# Antibody variants against ribonuclease VapC

The target is ribonuclease VapC from Actinomycetota: MLVADTSAWVEYLRRTESPAHHALRAAVARDEVVLPEPVKAELLVGARSSAEFRDLQRMLDGLPVALVHPRDDFDAAVDVYRRCRAVGITPRGLVDCLLAAMVLRSDHSLLHSDRDLTSIASVMGIPVAAGSLAG

The starting antibody Fv, numbered sequentially along each chain, is: VH: EVQLVESGGGLVQPGGSLRLSCAASGFTFSNYRIHWVRQAPGKGLEWVARINPDEDYTRYADSVKGRFTISADTSKNTAYLQMNSLRAEDTAVYYCARSEFNDITIAYYFDYWGQGTLVTVSS VL: DIQMTQSPSSLSASVGDRVTITCRASQDLSGSSRNNLAWYQQKPGKAPKLLIYWASSLQSGVPSRFSGSGSGTDFTLTISSLQPEDFATYYCQQYRYPPWTFGQGTKVEIK

Computed backbone of the complex, before any changes:
């Protein structure tokens, strides 16, 4: 299955015609997308109106959700951050580290359009889907 | 008016083959997924297969995987179910059904169904 | 696979009765804001007909005596005042995770 981060979803929602947009469109059509809870939260808090919020909720209702494992995923996110720091990379937020931890414990691949996730995926050896930002 | 019309059912021996058709009209074919759902006599409903007609993306129930092939011809607004290596347990009424899919609507309930076509697999 | 269990398997009722049918899913069917559950009516010799989607949304053309409720794993279809045309078999269906699966059905018969 494919996990798309918030940046890839933004490409999809804006219909940018980017590699991430096309890759996510294909994965949605194939029923191959899983929505992690942190990404769901990020998309919803990014809504700029009550109408946009409801439209996003309705679209996201159709996607299978990957749940955060309490304690374990947060501990793993700390480890992701610390491993990045050990090689001179500073993740800009905890959400990317949490997402990375969730993908690492799964058979999924990561689709993104975010330079931070490019770096985190390289450090951690996360499978990155075609259409992601290379660097 | 939305219509889904199945055809191609009949009597066939075990190990035989049949091809079912589902002719669609009254809606934009590319905005929907087309499904086959079957019902054995006196039994409940079992989802069999689906196709996204424009992209030719398919999914199958484990009970038919490797034996059945779903396809679509968008120029004719028609979906097909090729059924090979038929078994007695494939005996059922086969319904064609649709579920809405577009960029902002991802839903897998079946808002319209055809009237069904009977497949009987008997020696 | 998500197993869907309906209760009862059959019931007898009179015209005018309030009828409730339950459906239990083996996994949580909650989406972001709505539950991925539908209800269908099937009369003998006919195709299923959609009644309810997203657990509680009434399909266009379906009489208002039909309603759906519930969340998570437990759902109910209610017919507030049974009519002669409502004697049929009713199925719930989950669409949270493939394969999309149905309950075994509940037959509603005249008493």
């Amino acid at each position: 299955m494919l996990v798309a981060d918030t940046s890839a979803w933004v490409e999809y929602l804006r219909r940018t015609e980017s590699p991430a947009h096309h890759a996510l469109r294909a994965a949605v059509a194939r029923d191959e997308v899983v929505l992690p809870e942190p990404v769901k939260a990020e998309l919803l808090v990014g809504a700029r109106s009550s109408a946009e919020f409801r439209d996003l909720q309705r679209m996201l209702d159709g996607l299978p959700v990957a749940l955060v494992h309490p304690r374990d995923d947060f501990d793993a996110a700390v480890d992701v951050y610390r491993r990045c720091r050990a090689v001179g990379i500073t993740p800009r937020g905890l959400v990317d580290c949490l997402l990375a931890a969730m993908v690492l414990r799964s058979d999924h691949s990561l689709l993104h359009s975010d330079r931070d996730l490019t770096s985190i995926a390289s450090v951690m050896g996360i499978p990155v889907a075609a259409g992601s930002l290379a660097g | 008016e939305v219509q889904l019309v199945e055809s191609g059912g009949g009597l066939v021996q075990p190990g035989g083959s049949l091809r079912l058709s589902c002719a669609a009209s009254g809606f934009t074919f590319s905005n929907y997924r087309i499904h086959w759902v079957r019902q054995a006599p006196g039994k409940g409903l079992e989802w069999v297969a689906r196709i996204n007609p424009d992209e030719d993306y398919t999914r199958y129930a484990d009970s038919v995987k490797g034996r059945f092939t779903i396809s679509a011809d968008t120029s004719k607004n028609t979906a097909y179910l090729q059924m090979n290596s038929l078994r007695a347990e494939d005996t059922a009424v086969y319904y064609c059904a649709r579920s809405e899919f577009n960029d902002i609507t991802i839903a897998y309930y079946f808002d319209y169904w055809g009237q069904g076509t009977l497949v009987t697999v008997s020696s | 696979d998500i197993q869907m269990t309906q209760s009862p398997s059959s019931l007898s009722a009179s015209v005018g009765d309030r009828v409730t049918i339950t459906c239990r899913a083996s996994q949580d069917l909650s989406g972001s804001s709505r539950n991925n559950l539908a209800w269908y009516q099937q009369k003998p010799g006919k195709a299923p007909k959609l009644l309810i989607y997203w657990a509680s949304s009434l399909q266009s053309g379906v009489p208002s005596r039909f309603s759906g409720s519930g969340s998570g794993t437990d759902f109910t279809l209610t017919i507030s005042s049974l009519q002669p045309e409502d004697f049929a078999t009713y199925y719930c269906q989950q669409y949270r995770y493939p394969p999309w699966t149905f309950g075994q059905g509940t037959k509603v018969e005249i008493k």

Every structure and binding effect described here is computed rather than measured.

## Heavy-chain aspartate 103 to glutamate and light-chain serine 33 to isoleucine

With these changes in CDR-H3 and CDR-L1, the modelled interface improves. Heavy-chain Glu103 keeps the aspartate's salt bridges to target Arg15 and Arg25, and its longer side chain packs against target Tyr12 and Arg25. Light-chain Ile33 gives up the serine's side-chain hydrogen bond to target Asp61 but keeps the backbone one. Neither change can be credited alone, and both enter the working design.

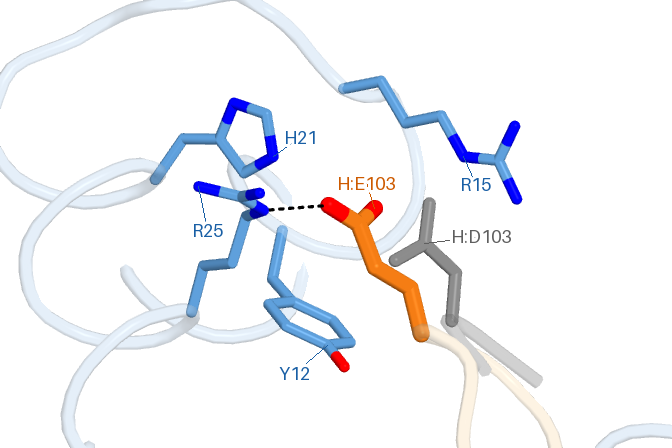
Heavy-chain aspartate 103 (gray) to glutamate (orange), with target Tyr12, Arg15, His21 and Arg25 in blue. These views use one predicted model apiece and draw its polar contacts as dashes; the text goes by what most predictions agree on, which may be fewer bonds.

## Light-chain isoleucine 33 to histidine

This variant scores far below the working design and is dropped. Histidine still lies against target Gln57, but its backbone hydrogen bond to target Asp61 disappears, as does the bond from light-chain Ser32 to target Lys40. The ring may disturb the seating of CDR-L1.

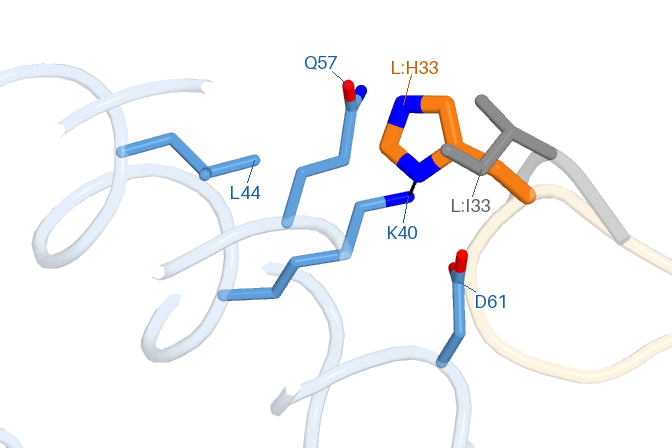
Light-chain isoleucine 33 to histidine, the old binder overlaid on the new pose, near target Lys40, Gln57 and Asp61.

## Light-chain arginine 34 to tyrosine

The modelled interaction gets stronger, and tyrosine joins the working design. The arginine sat close to the like charge of target Arg58. Tyrosine packs along target Gln57, Arg58 and Asp61 and retains the backbone bond to Asp61. Relief of repulsion and broader packing probably outweigh the polar contacts that heavy-chain Arg33 loses elsewhere.

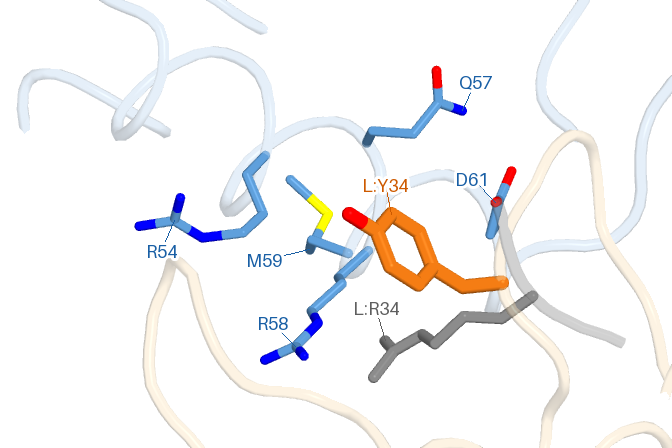
Light-chain arginine 34 to tyrosine, beside target Gln57, Arg58 and Asp61.

## Heavy-chain tyrosine 108 to tryptophan, light-chain glycine 31 to lysine and light-chain arginine 96 to asparagine

Together these changes are predicted to be very harmful, and none is kept. Heavy-chain Tyr108 had hydrogen-bonded to target Asp31, light-chain Arg96 had bonded to the target backbone at Asp61 and Leu63, and light-chain Gly31 only grazed Asp61. The variant cannot be placed reliably on the target, so its contacts and the change responsible remain unknown.

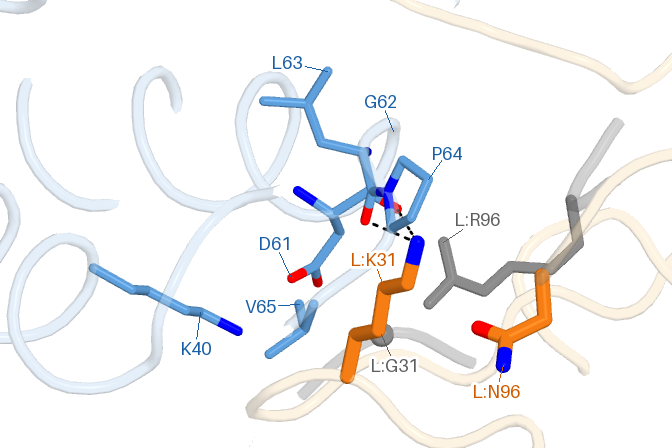
Light-chain glycine 31 to lysine and arginine 96 to asparagine, with target Asp61, Leu63 and Pro64.

## Heavy-chain asparagine 31 to aspartate, aspartate 56 to serine and isoleucine 104 to leucine

The modelled interface deteriorates, and the working design stands. Heavy-chain positions 31 and 56 make no stable contact before or after. In CDR-H3, Ile104 packed against target Asp55, Leu56 and Met59, whereas leucine only brushes target Leu13 and Met59. Its different branching is a plausible cause, though the change is not isolated.

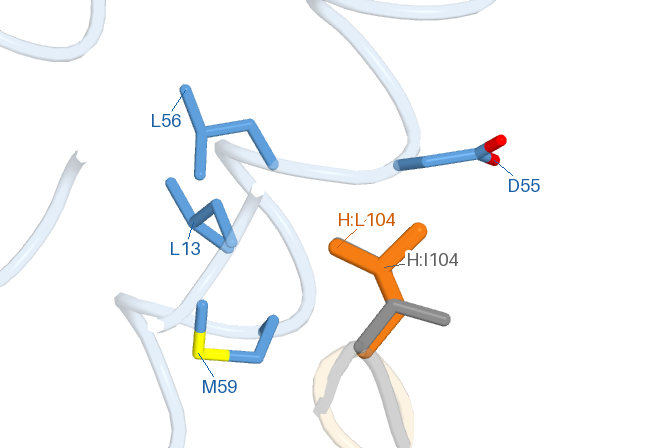
Heavy-chain isoleucine 104 to leucine, among target Leu13, Asp55, Leu56 and Met59.

## Heavy-chain isoleucine 106 to proline

Proline gives a much poorer predicted binder and is discarded. Isoleucine covered a hydrophobic patch of target Val28, Met59 and Leu63, of which proline reaches only Met59. Heavy-chain Glu103 also loses its backbone bond to target Tyr12, and heavy-chain Ile104 leaves Met59, suggesting that the constrained ring reshapes CDR-H3.

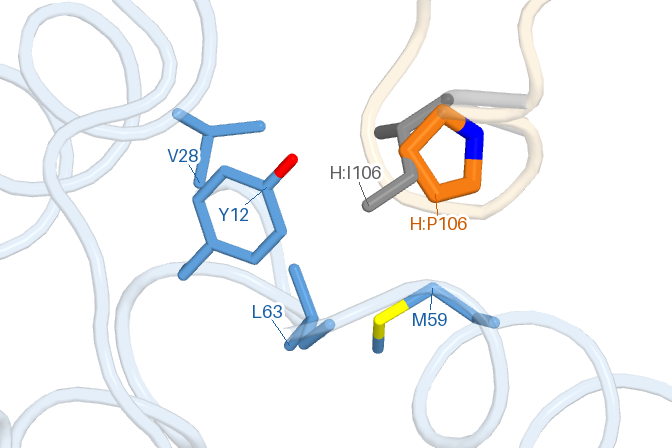
Heavy-chain isoleucine 106 to proline, with target Tyr12, Val28, Met59 and Leu63.

## Light-chain tyrosine 34 to aspartate

The modelled interaction gets much weaker, so tyrosine stays. Aspartate forms a salt bridge with target Arg58 but loses the packing on target Gln57 and Asp61 and the backbone bond to Asp61. CDR-H3 contacts loosen too. Complementing the arginine's charge apparently cannot replace the ring, and nearby Asp61 may repel the new carboxylate.

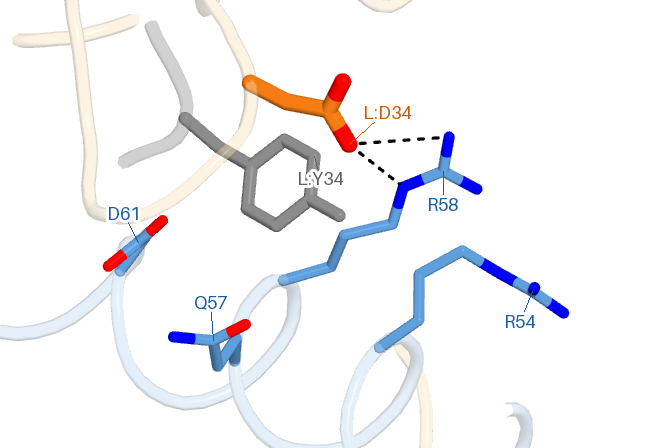
Light-chain tyrosine 34 to aspartate, beside target Gln57, Arg58 and Asp61.

## Light-chain tryptophan 54 to glutamine

This CDR-L2 change is predicted to be very harmful and is not retained. Tryptophan lay against target Arg58, while glutamine finds no lasting partner. An indole offers a broad face to an arginine side chain, and losing it probably matters more than the polar contacts heavy-chain Arg33 recovers.

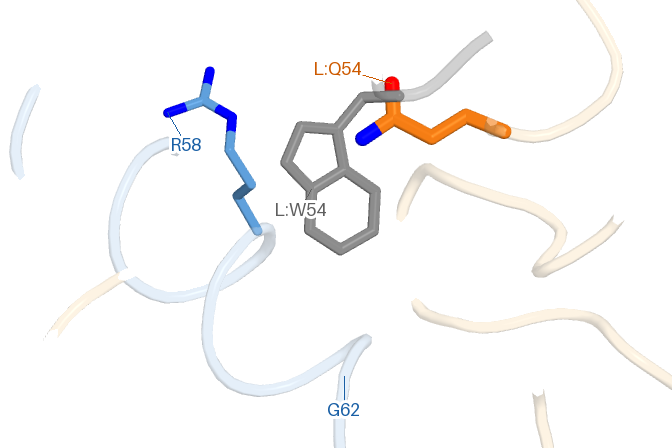
Light-chain tryptophan 54 to glutamine, near target Arg58 and Gly62.

## Heavy-chain glutamate 103 to leucine

Leucine scores far below glutamate, which remains in place. It packs on target Tyr12, Leu13 and Arg15, but forfeits the salt bridges to target Arg15 and Arg25 and the hydrogen bonds to target His21 and Tyr12. This basic site appears to need a carboxylate, which the starting aspartate also supplied.

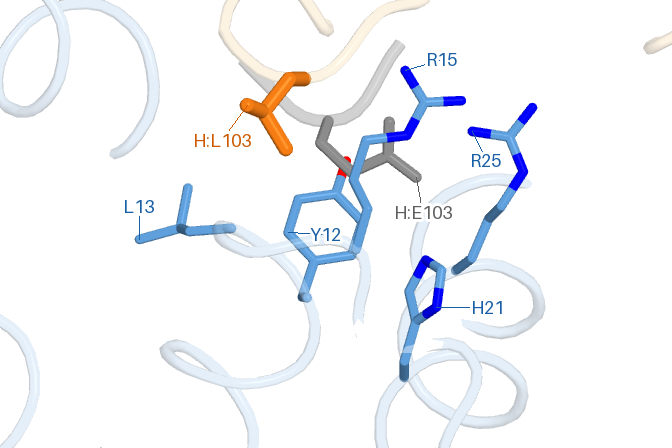
Heavy-chain glutamate 103 to leucine, among target Tyr12, Leu13, Arg15, His21 and Arg25.

## Heavy-chain tyrosine 57 to phenylalanine

The change is predicted to be harmless but brings no clear gain, so tyrosine is kept. This CDR-H2 ring still packs on target Arg30, although the hydrogen bond to that residue and the contacts with target Ala26 and Ala29 go. The hydroxyl therefore seems dispensable.

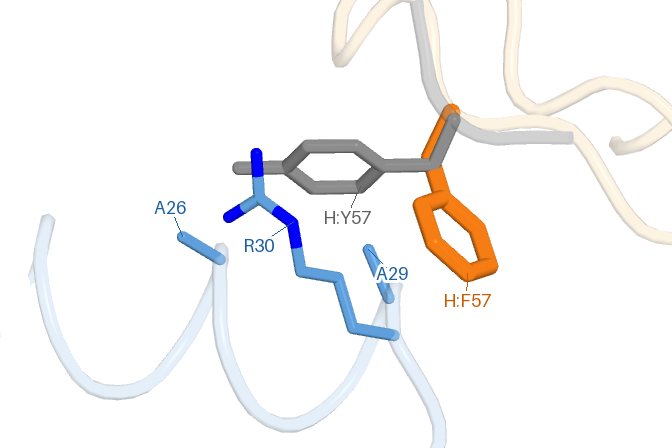
Heavy-chain tyrosine 57 to phenylalanine, beside target Ala26, Ala29 and Arg30.

## Light-chain isoleucine 33 to valine

Valine scores about level with the working design, which keeps isoleucine. Both pack on target Gln57 and preserve the backbone bond to target Asp61. Unlike histidine, either branched aliphatic residue seems to let the loop sit undisturbed.

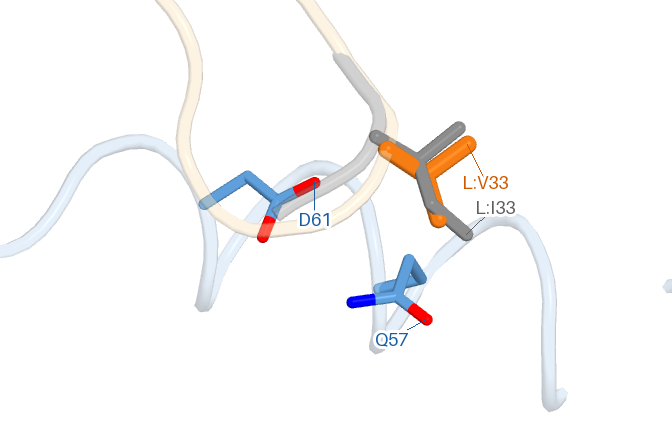
Light-chain isoleucine 33 to valine, beside target Gln57 and Asp61.

## Heavy-chain asparagine 52 to tyrosine and glutamate 55 to aspartate

The modelled interface neither improves nor deteriorates appreciably, and the pair is not adopted. Heavy-chain Tyr52 hydrogen-bonds to target Arg25 and packs on target Ala29, which asparagine hardly reached. The shorter heavy-chain Asp55 loses the glutamate's salt bridge and packing with those same residues, so gain and loss may cancel.

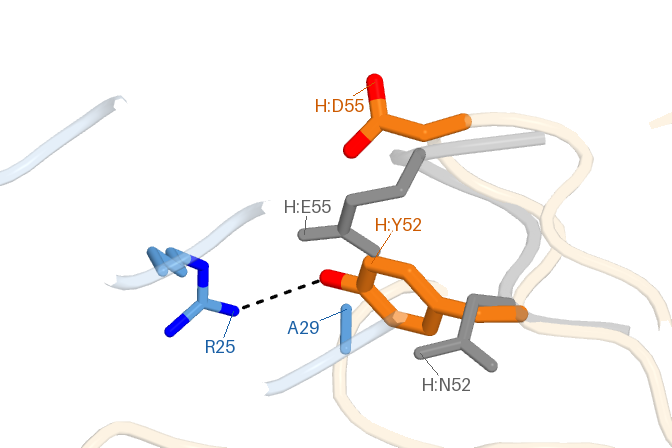
Heavy-chain asparagine 52 to tyrosine and glutamate 55 to aspartate, with target Arg25 and Ala29.

## Light-chain tyrosine 34 to isoleucine

This variant is a far poorer predicted binder, and the working design is unchanged. Isoleucine holds on to target Asp61 through packing and the backbone bond, but no longer covers target Gln57 or Arg58. Being uncharged and hydrophobic seems insufficient without the ring's reach.

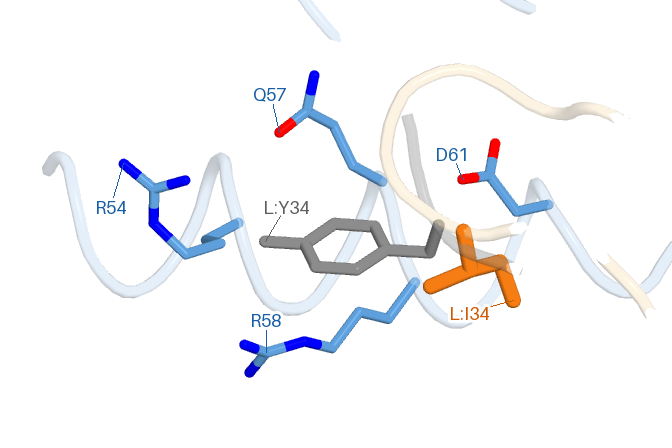
Light-chain tyrosine 34 to isoleucine, beside target Gln57, Arg58 and Asp61.

## Heavy-chain tyrosine 108 to asparagine and light-chain tyrosine 34 to asparagine

The modelled interaction gets weaker, and both tyrosines stay. Heavy-chain Asn108 scarcely reaches target Asp31, where tyrosine packed and hydrogen-bonded. Light-chain Asn34 keeps only the contacts with target Asp61. Either loss could contribute, and the contacts do not explain why this pair costs less than isoleucine at light-chain position 34 alone.

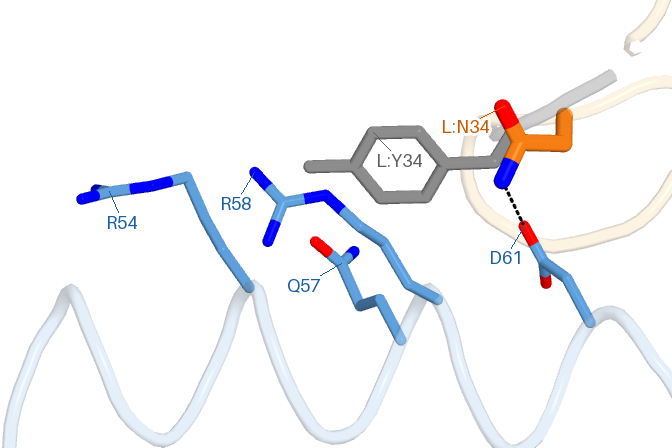
Light-chain tyrosine 34 to asparagine, beside target Gln57, Arg58 and Asp61.

## Heavy-chain asparagine 31 to aspartate, isoleucine 104 to leucine and isoleucine 106 to proline

The modelled interface deteriorates sharply, and all three changes are set aside. Heavy-chain Asp31 remains without a steady partner, Leu104 only skims the target, and Pro106 retains just target Met59. The backbone bond from heavy-chain Glu103 to target Tyr12 is again lost. Proline alone had a similarly large effect and could account for the result.

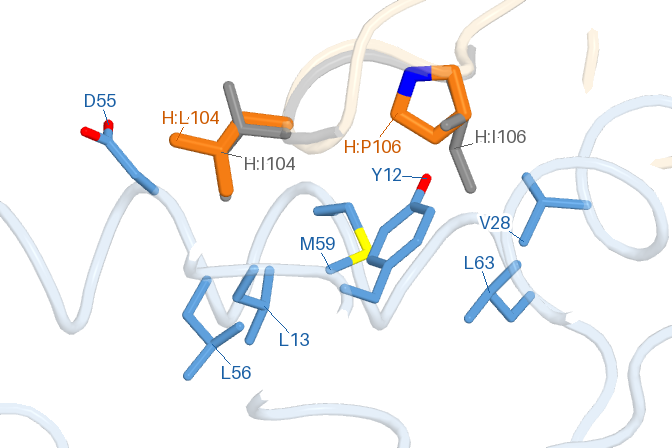
Heavy-chain isoleucine 104 to leucine and isoleucine 106 to proline, with target Tyr12, Val28, Leu56, Met59 and Leu63.

## Heavy-chain glutamate 55 to aspartate, light-chain serine 57 to isoleucine and light-chain tyrosine 97 to serine

This combination is predicted to be helpful and becomes the working design. Heavy-chain Asp55 pairs with target Arg30 instead of Arg25, while heavy-chain Asp54 takes over the salt bridge to Arg25, so CDR-H2 balances both positive charges. Light-chain Ile57 replaces a hydrogen bond to target Arg58 with packing. Light-chain position 97 has no steady contact as either residue. The gain cannot be assigned to one change, particularly as heavy-chain Asp55 found no partner when combined with Tyr52.

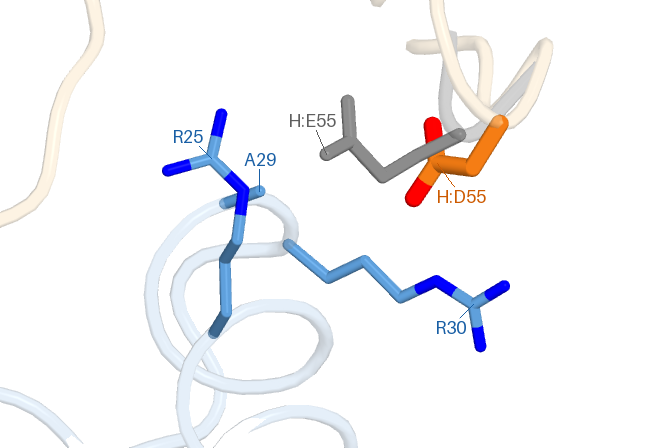
Heavy-chain glutamate 55 to aspartate, with target Arg25, Ala29 and Arg30.

## The final design

The last variant is the best overall, a far better predicted binder than the start, with a confidently modelled interface. It carries heavy-chain Asp55 and Glu103 and light-chain Ile33, Tyr34, Ile57 and Ser97.

Its sequence is: VH: EVQLVESGGGLVQPGGSLRLSCAASGFTFSNYRIHWVRQAPGKGLEWVARINPDDDYTRYADSVKGRFTISADTSKNTAYLQMNSLRAEDTAVYYCARSEFNEITIAYYFDYWGQGTLVTVSS VL: DIQMTQSPSSLSASVGDRVTITCRASQDLSGSIYNNLAWYQQKPGKAPKLLIYWASILQSGVPSRFSGSGSGTDFTLTISSLQPEDFATYYCQQYRSPPWTFGQGTKVEIK

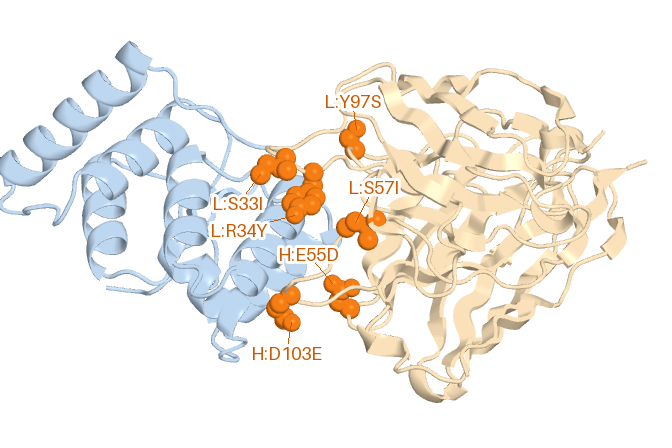
The final complex, with the target pale blue, the binder pale orange and side chains that differ from the start as orange spheres.

## What the target wants from a binder

In CDR-H3, the predictions favor a carboxylate at heavy-chain position 103, between target Arg15 and Arg25, and isoleucine at heavy-chain position 106, over target Val28, Met59 and Leu63. Less directly, they support heavy-chain Ile104 against target Leu56 and Met59, and heavy-chain Tyr108 at target Asp31. In CDR-H2, acidic residues face target Arg25 and Arg30, and either tyrosine or phenylalanine serves at position 57.

On the light chain, they favor aromatic packing around target Arg58, from Tyr34 and Trp54, with isoleucine or valine at position 33 preserving the backbone bond to target Asp61.

They disfavor leucine at heavy-chain position 103 and proline at 106, and on the light chain, histidine at 33, glutamine at 54, and charged or smaller residues at 34. A new salt bridge is not enough, in these models, when it costs the surrounding packing and backbone hydrogen bonds.